The target is a CdiI C-terminal domain-containing protein from Gammaproteobacteria.

Target sequence: MYKFNLTENGMGSIQIDDFKEFFESDLSYWSKEMYEAHWLKASEEVEAGNSVSFITSITEPDSSNFIRSWSCYSINGELIFQERILFLDDLESSFNLKEPHKNIESYESVSEDGDKISEWLTRA

Starting nanobody, numbered sequentially along the chain: EVQLVESGGGQVETGGSLRLSCQASGSLDNYKRFAWFRQRPGKEREFVATIRIVDSYITYGSSVKGRFTISRDNAKSTVYLQMNSLKPEDTAVYYCYAKLGTRESWGQGTQVTVSS

Computed backbone of the complex, before any changes:
């Protein structure tokens, strides 16, 4: 079980089973309603078995260089969450504004030097 | 293990300049990216500048473009942020960020205070 919430002043939270973490969403580009619509669409894609990015903070992509997100990887009936900063010039293609949930990096459970990457699991 | 050590912060008057340094463990060429972020009082960390190492592609946040310059010195394993024409709104803790593969690392931060 997972859930995203956002208040009118941009204080957000993610809950994954018993784990809860807070974040701030920049409201200068996306409104609260736009974040919530994105999270609803991203959740529909997760239910369809797709891995998605849950964007938690974004500013205008043409003048911005990064977004903040919780990546959700759908693997073998489990959902694996990792918090990421995604730099837009690291994408192989342009930032997908029409389908923001598709702006996701490949899954890794350990870094190149062998250190474990923080992640949280729940059932799909 | 990635280690990042910032230095060069301090107090300066409006219109002044400072240069921040971020010394990284190992060769800079092993990294995918370096960036500077800052955190103003009561605000979330915000993007300042970034350099992609493979091709030295550089971008800036809109509030600092034209005033700040990111650069690197491979021989010293150091990334710099030259800050010119400083304003009181530039007062913040400045953080160095590095990406090695997918691993994200942050420095401890260095305080910059711009007085009017």
């Amino acid at each position: 079980m997972y859930k995203f919430n956002l208040t009118e002043n941009g204080m957000g939270s993610i809950q994954i089973d018993d784990f809860k973490e807070f974040f701030e969403s920049d409201l200068s580009y996306w409104s609260k309603e736009m974040y919530e619509a994105h999270w609803l669409k991203a959740s529909e894609e997760v239910e369809a078995g797709n891995s998605v990015s849950f964007i938690t903070s974004i500013t205008e992509p043409d003048s911005s260089n990064f977004i903040r997100s919780w990546s959700c990887y759908s693997i073998n009936g489990e959902l694996i969450f990792q918090e990421r900063i995604l730099f837009l010039d690291d994408l192989e293609s342009s930032f997908n504004l029409k389908e923001p949930h598709k702006n996701i990096e490949s899954y890794e459970s350990v870094s190149e030097d062998g250190d474990k990457i923080s992640e949280w699991l729940t059932r799909a | 293990e990635v280690q990042l050590v910032e230095s060069g912060g301090g107090q300066v008057e409006t219109g002044g300049s400072l240069r921040l340094s971020c010394q990284a463990s190992g060769s800079l060429d092993n990294y995918k990216r370096f960036a500077w972020f800052r955190q103003r009082p009561g605000k979330e960390r915000e993007f300042v500048a970034t350099i992609r190492i493979v091709d030295s592609y550089i971008t800036y946040g809109s509030s600092v473009k034209g005033r700040f310059t990111i650069s690197r010195d491979n021989a010293k394993s150091t990334v710099y942020l030259q800050m010119n024409s400083l304003k009181p709104e530039d007062t913040a803790v400045y953080y160095c960020y590095a990406k090695l593969g997918t691993r994200e690392s942050w420095g401890q931060g260095t305080q910059v205070t711009v007085s009017s």

All structures and effects on binding described here are computed predictions, and none is a laboratory measurement.

The first step swaps the binder's Thr50 to Leu in CDR2 and Glu104 to Asp in CDR3, and the variant ranks worse than the starting design. Originally, Thr50 rests against the target's Phe87, and Glu104 hydrogen-bonds to the backbone of the target's Ile85. The variant cannot be placed reliably on the target. Leucine may be too bulky, or aspartate too short, but the two effects cannot be separated, and neither swap is kept.

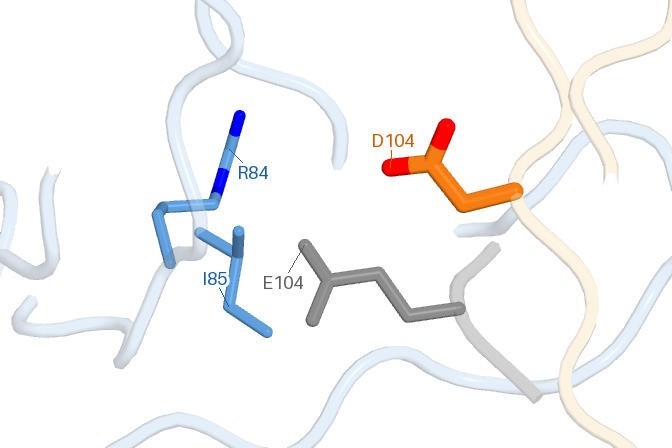
Glu104 to Asp beside the target's Arg84 and Ile85, with the old side chain in gray, the new one in orange and target residues in blue. Throughout, dashed lines are the polar contacts of just the one model drawn; the description keeps to bonds found in a majority of the models.

Swapping Thr59 to Val in CDR2 and Tyr97 to Trp in CDR3 is computed to be favorable. Valine replaces a hydrogen bond to the target's Asn65 with a packing contact, while tryptophan lays a larger ring over the same target residues as tyrosine, Ile85 and Phe87. The binder's Phe47 also gains contact with Phe87, although its Lys32 loses a salt bridge to the target's Glu105. This variant becomes the best design so far.

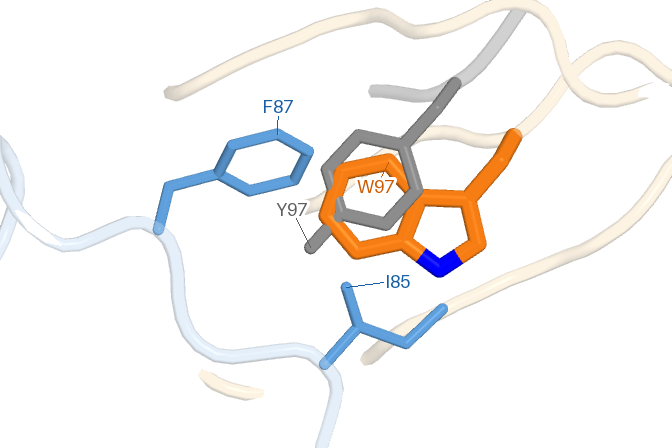
Tyr97 to Trp, with the target's Ile85 and Phe87.

Returning Val59 to Thr leaves the ranking about the same. The hydroxyl restores the hydrogen bond to the target's Asn65, with no evident advantage over valine's packing. This points to Trp97 as the likely source of the preceding gain. Val59 stays.

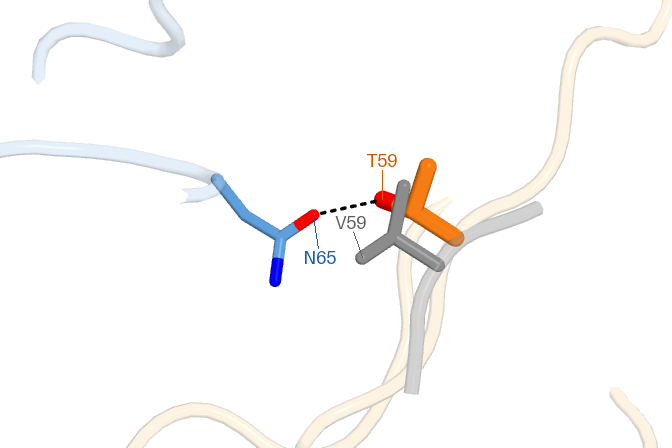
Val59 to Thr beside the target's Asn65.

The next step combines Arg52 to Met and Tyr57 to Phe in CDR2 with Gly101 to Asn in CDR3, and is predicted to be severely damaging. Beforehand, Arg52 holds the target's Asp89 through a salt bridge and a hydrogen bond to its backbone, Tyr57 lies against the same aspartate, and Gly101 has no stable partner. No dependable complex emerges afterward. Losing the charge pair is a plausible cause, though no swap is isolated, and all three are dropped.

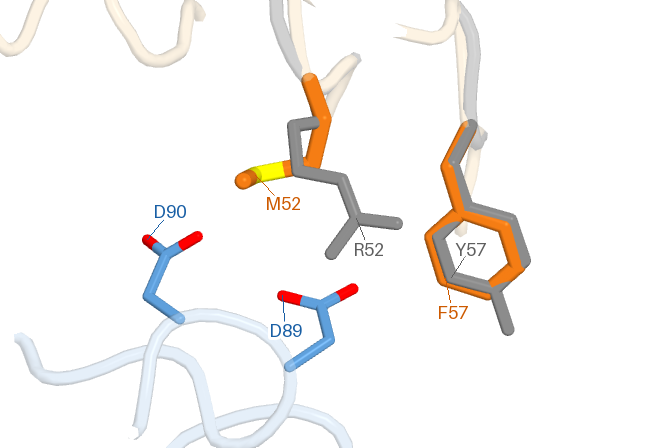
Arg52 to Met and Tyr57 to Phe, overlaid on the earlier pose near the target's Asp89 and Asp90.

With Ala35 to Tyr in CDR1, the nanobody is predicted to bind far worse. Alanine only grazes the target's Phe87, and the tyrosine variant has no well-defined binding position. There is probably too little room for an aromatic ring here, and Ala35 is retained.

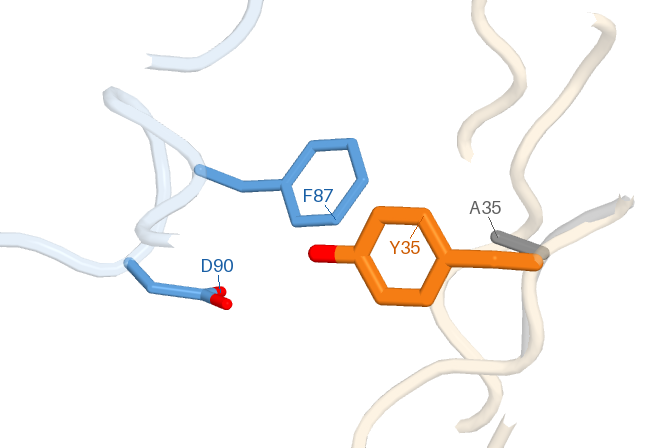
Ala35 to Tyr, superimposed on the earlier pose with the target's Phe87 and Asp90.

Glu104 to Gln in CDR3 ranks far better. Both side chains lie against the target's Arg84 and hydrogen-bond to the backbone of its Ile85. Glutamine keeps that reach without the negative charge, which probably suits a site near the target's Glu83 and Glu105. The pose also shifts: the binder's framework Glu44 gains a salt bridge to the target's Arg68 and a hydrogen bond to its Glu24 backbone, while the binder's Tyr57 eases away from the target's Asp89. Gln104 is carried forward with Val59 and Trp97.

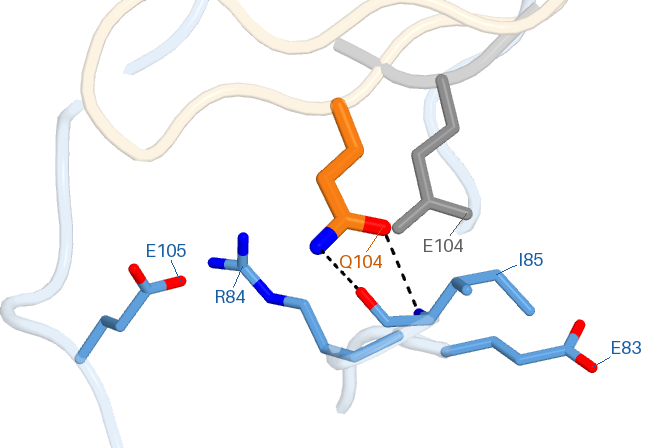
Glu104 to Gln among the target's Glu83, Arg84, Ile85 and Glu105.

In this new background, Val59 to Thr is predicted to be tolerated, with essentially no change in rank. Either residue now makes only marginal contact with the target's Asn65, so the hydroxyl appears to have little to offer. The best design so far keeps valine.

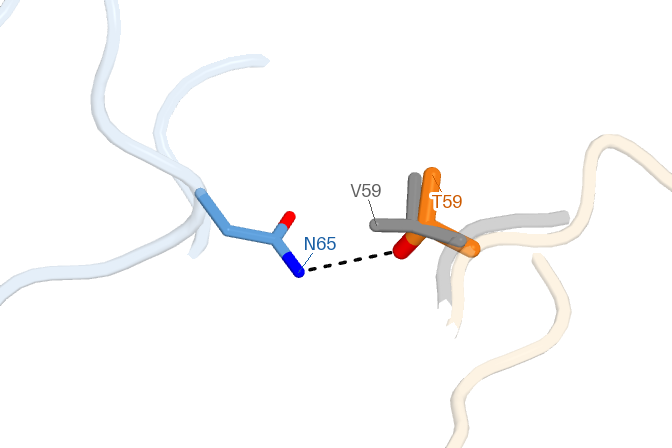
Val59 to Thr, shown with the target's Asn65.

Pairing Arg33 to Val in CDR1 with Arg103 to Met in CDR3 is computed to be highly unfavorable. Arg33 lies across the target's Phe87 and forms salt bridges with its Asp89 and Asp90, while Arg103 hydrogen-bonds to the backbone of the target's Ser109. The nonpolar replacements cannot supply these polar side-chain interactions, and the variant, which finds no convincing placement, is set aside.

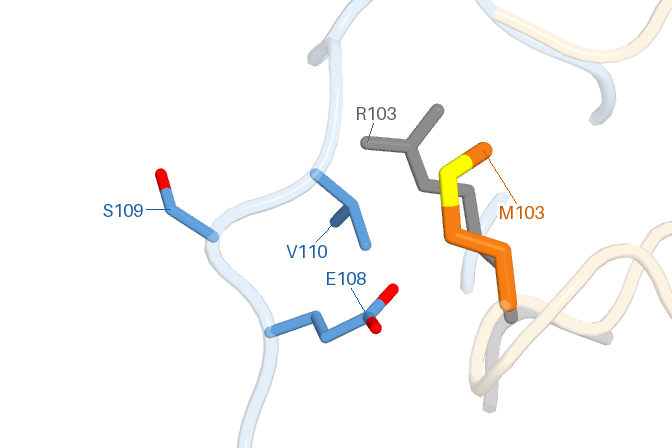
Arg103 to Met, overlaid on the earlier pose beside the target's Glu108, Ser109 and Val110.

Arg33 to Gln, made alone, ranks far worse. Glutamine is polar, but it is shorter than arginine and has no charge to pair with the target's Asp89 and Asp90. The modelled complex becomes uncertain after this single swap, suggesting that Arg33 is an anchor of the interface. The arginine stays.

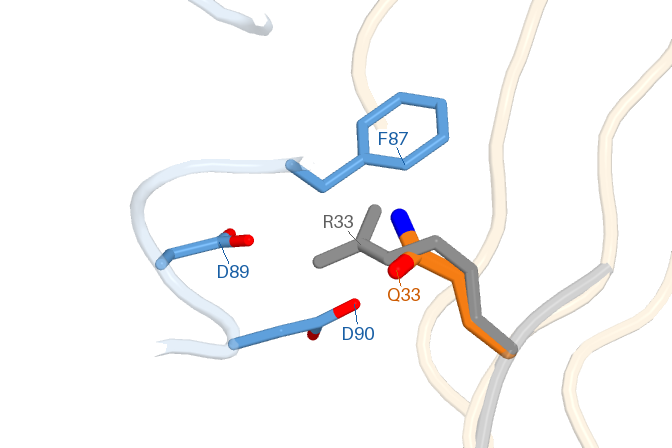
Arg33 to Gln, placed on the earlier pose with the target's Phe87, Asp89 and Asp90.

The variant with Thr102 to Leu in CDR3 is predicted to bind worse. Threonine hydrogen-bonds to the target's Glu108 and Ser106 backbone, and its own backbone bonds to the target's Arg84. Leucine still fits against the target's loop at Glu105, Ser106 and Glu108 but makes none of these bonds, and the binder's Glu44 loses its salt bridge to the target's Arg68. Nonpolar contact seems a poor substitute here, and Thr102 remains.

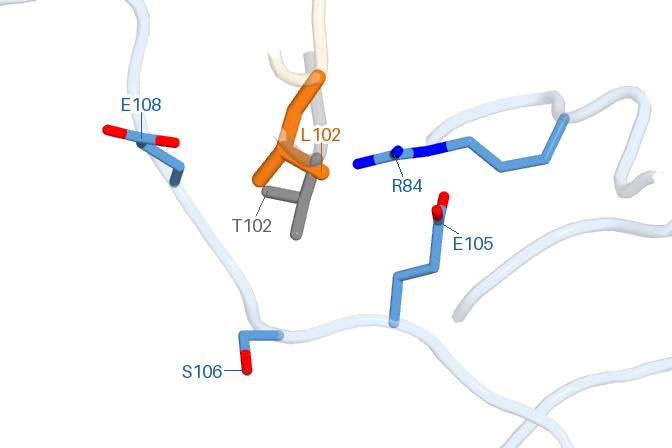
Thr102 to Leu among the target's Arg84, Glu105, Ser106 and Glu108.

Swapping both Thr102 to Arg and Ser105 to Arg in CDR3 is computed to be unfavorable. Arg102 preserves the bonds to the target's Arg84 and Ser106 but, like leucine, loses the hydrogen bond to its Glu108. New salt bridges join the binder's Arg105 and Arg103 to the target's Asp115 and Asp113, respectively, yet bring no net gain. The lost bond may matter more, although the paired swaps leave this open. Neither is adopted.

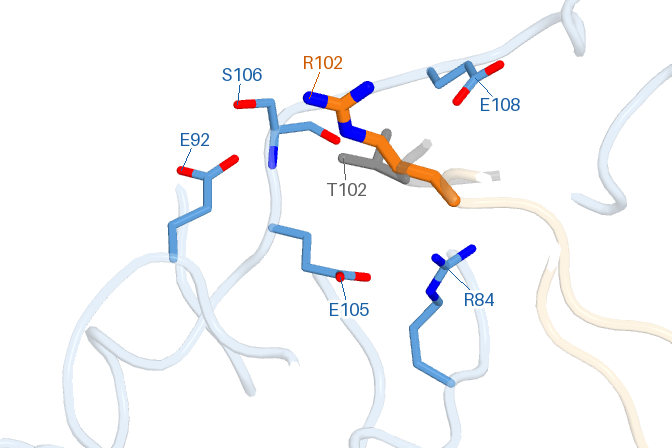
Thr102 to Arg, with the target's Arg84, Glu105, Ser106 and Glu108.

Thr50 to Ile in CDR2 is predicted to be strongly damaging. Threonine sits against the target's Phe87, and with isoleucine the binder no longer docks in a reliable way. Together with the earlier variant containing Leu50, this suggests that the site needs threonine's small size or its hydroxyl, despite the aromatic neighbor. Thr50 is kept.

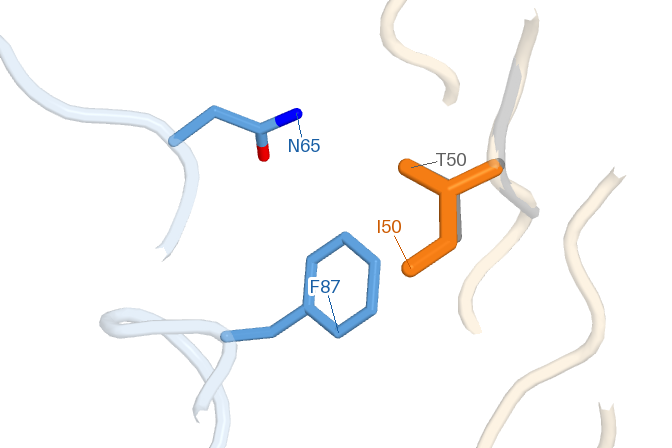
Thr50 to Ile, superimposed on the earlier pose near the target's Asn65 and Phe87.

A step combining Arg33 to Ile, Val59 to Leu and Gln104 to Trp ranks far worse. It yields no trustworthy complex and is discarded. Removing the Arg33 salt bridges to the target's Asp89 and Asp90 could account for the drop, so little can be inferred about leucine near the target's Asn65 or tryptophan near its Arg84 and Ile85.

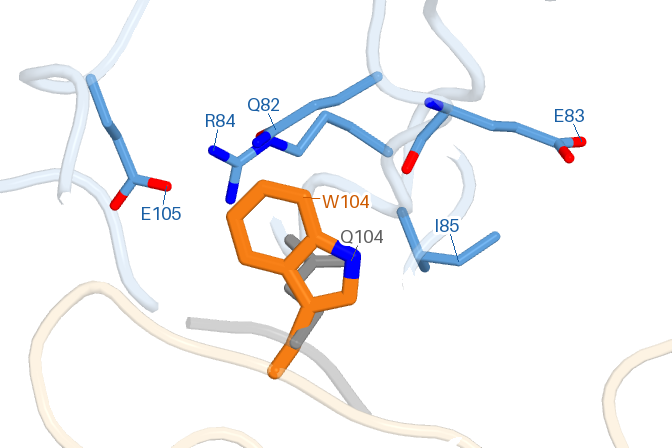
Gln104 to Trp, overlaid on the earlier pose with the target's Gln82, Glu83, Arg84, Ile85 and Glu105.

With Tyr57 to His in CDR2, plus Leu100 to Glu and Arg103 to Gly in CDR3, the design is predicted to bind worse. Positions 57 and 100 still only brush the target's Asp89 and Glu108, respectively. Position 103 trades its hydrogen bond to the target's Ser109 for a backbone bond to Glu108. These contacts do not clearly explain the decline, though a more negative CDR3 may be less suited to this acidic loop. The best design so far is unchanged.

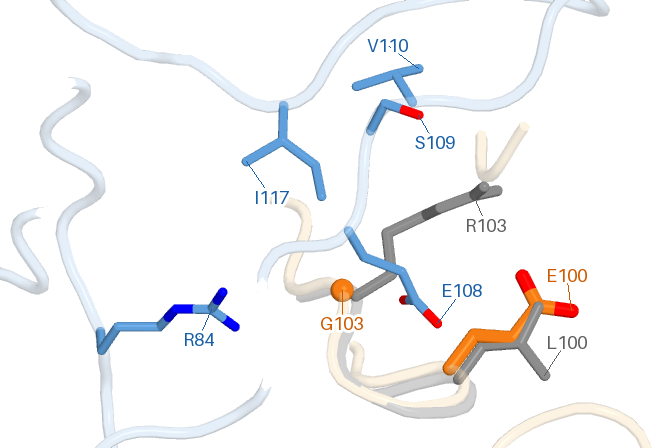
Arg103 to Gly and Leu100 to Glu near the target's Arg84, Glu108, Ser109 and Val110.

Arg33 to Lys together with Arg103 to Leu is computed to be very unfavorable. The variant's position on the target is unresolved, and it is not kept. Lysine retains the charge but lacks the broad guanidinium group that may let arginine span the target's Asp89 and Asp90. Leucine, whose side chain cannot bond to the target's Ser109, may also contribute.

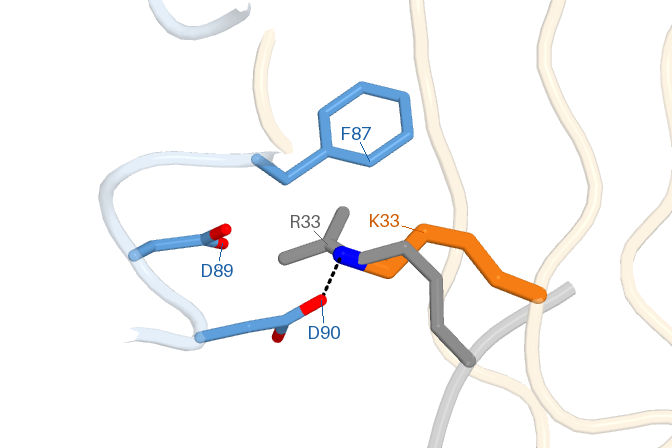
Arg33 to Lys, placed on the earlier pose beside the target's Phe87, Asp89 and Asp90.

Three CDR3 swaps, Trp97 to Tyr, Leu100 to Ile and Gly101 to Arg, are together predicted to be advantageous. Tyrosine covers the target's Ile85 and Phe87 as tryptophan does, and isoleucine stays at the fringe of its Glu108. Arg101 forms a salt bridge with that glutamate, where glycine has no lasting contact, and the binder's Lys99 gains one with the target's Asp90 while also nearing its like-charged Arg84. The new charge pairs are a plausible explanation, but no single swap can be credited. All three are kept.

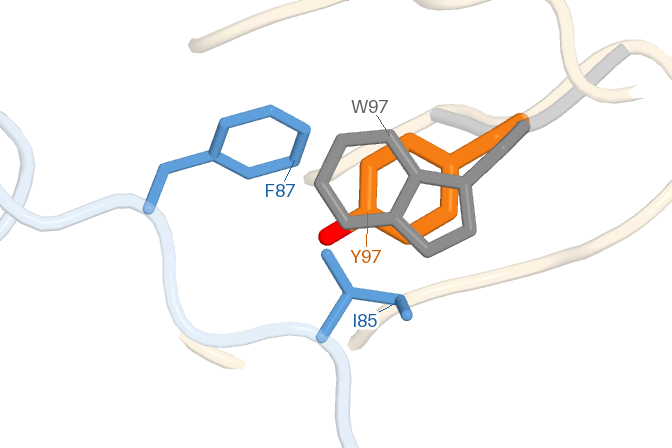
Trp97 to Tyr, with the target's Ile85 and Phe87.

The resulting design is the best overall, ranking far better than the start and having a confidently predicted interface. Its net swaps are Thr59 to Val, Leu100 to Ile, Gly101 to Arg and Glu104 to Gln.

Final sequence: EVQLVESGGGQVETGGSLRLSCQASGSLDNYKRFAWFRQRPGKEREFVATIRIVDSYIVYGSSVKGRFTISRDNAKSTVYLQMNSLKPEDTAVYYCYAKIRTRQSWGQGTQVTVSS

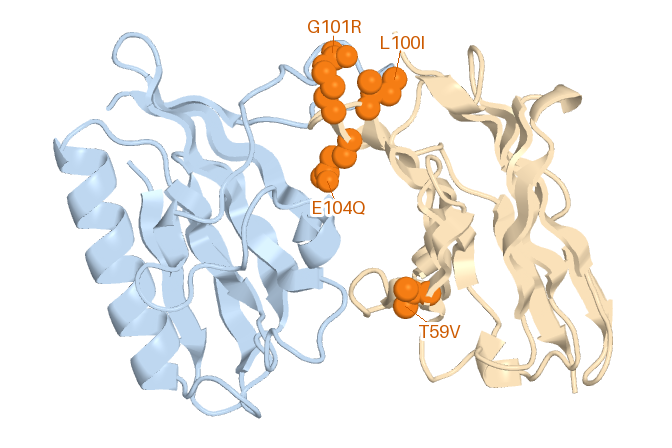
The whole final complex, with the target in pale blue, the binder in pale orange and side chains that differ from the start as orange spheres.

The predictions favor a binder that covers the target's hydrophobic Phe66, Ile85 and Phe87 with aromatic side chains, here Phe37, Phe47, Trp106 and either tyrosine or tryptophan at 97. Around this patch they favor well-placed positive charges: above all Arg33 facing the target's Asp89 and Asp90 and, on less direct evidence, Arg52 facing Asp89, Lys99 facing Asp90 and Glu105, and Arg101 facing Glu108. In CDR3 they prefer neutral hydrogen-bonding residues at two sites, Gln104 along the target's strand at Glu83 to Ile85 and Thr102 against its Ser106 and Glu108. Binder position 59 accepts valine or threonine. The predictions argue against replacing Arg33, placing bulky residues at 35 or 50 beside the target's Phe87, leaving a negative charge at 104, or trading the hydrogen bonds of Thr102 for a larger side chain.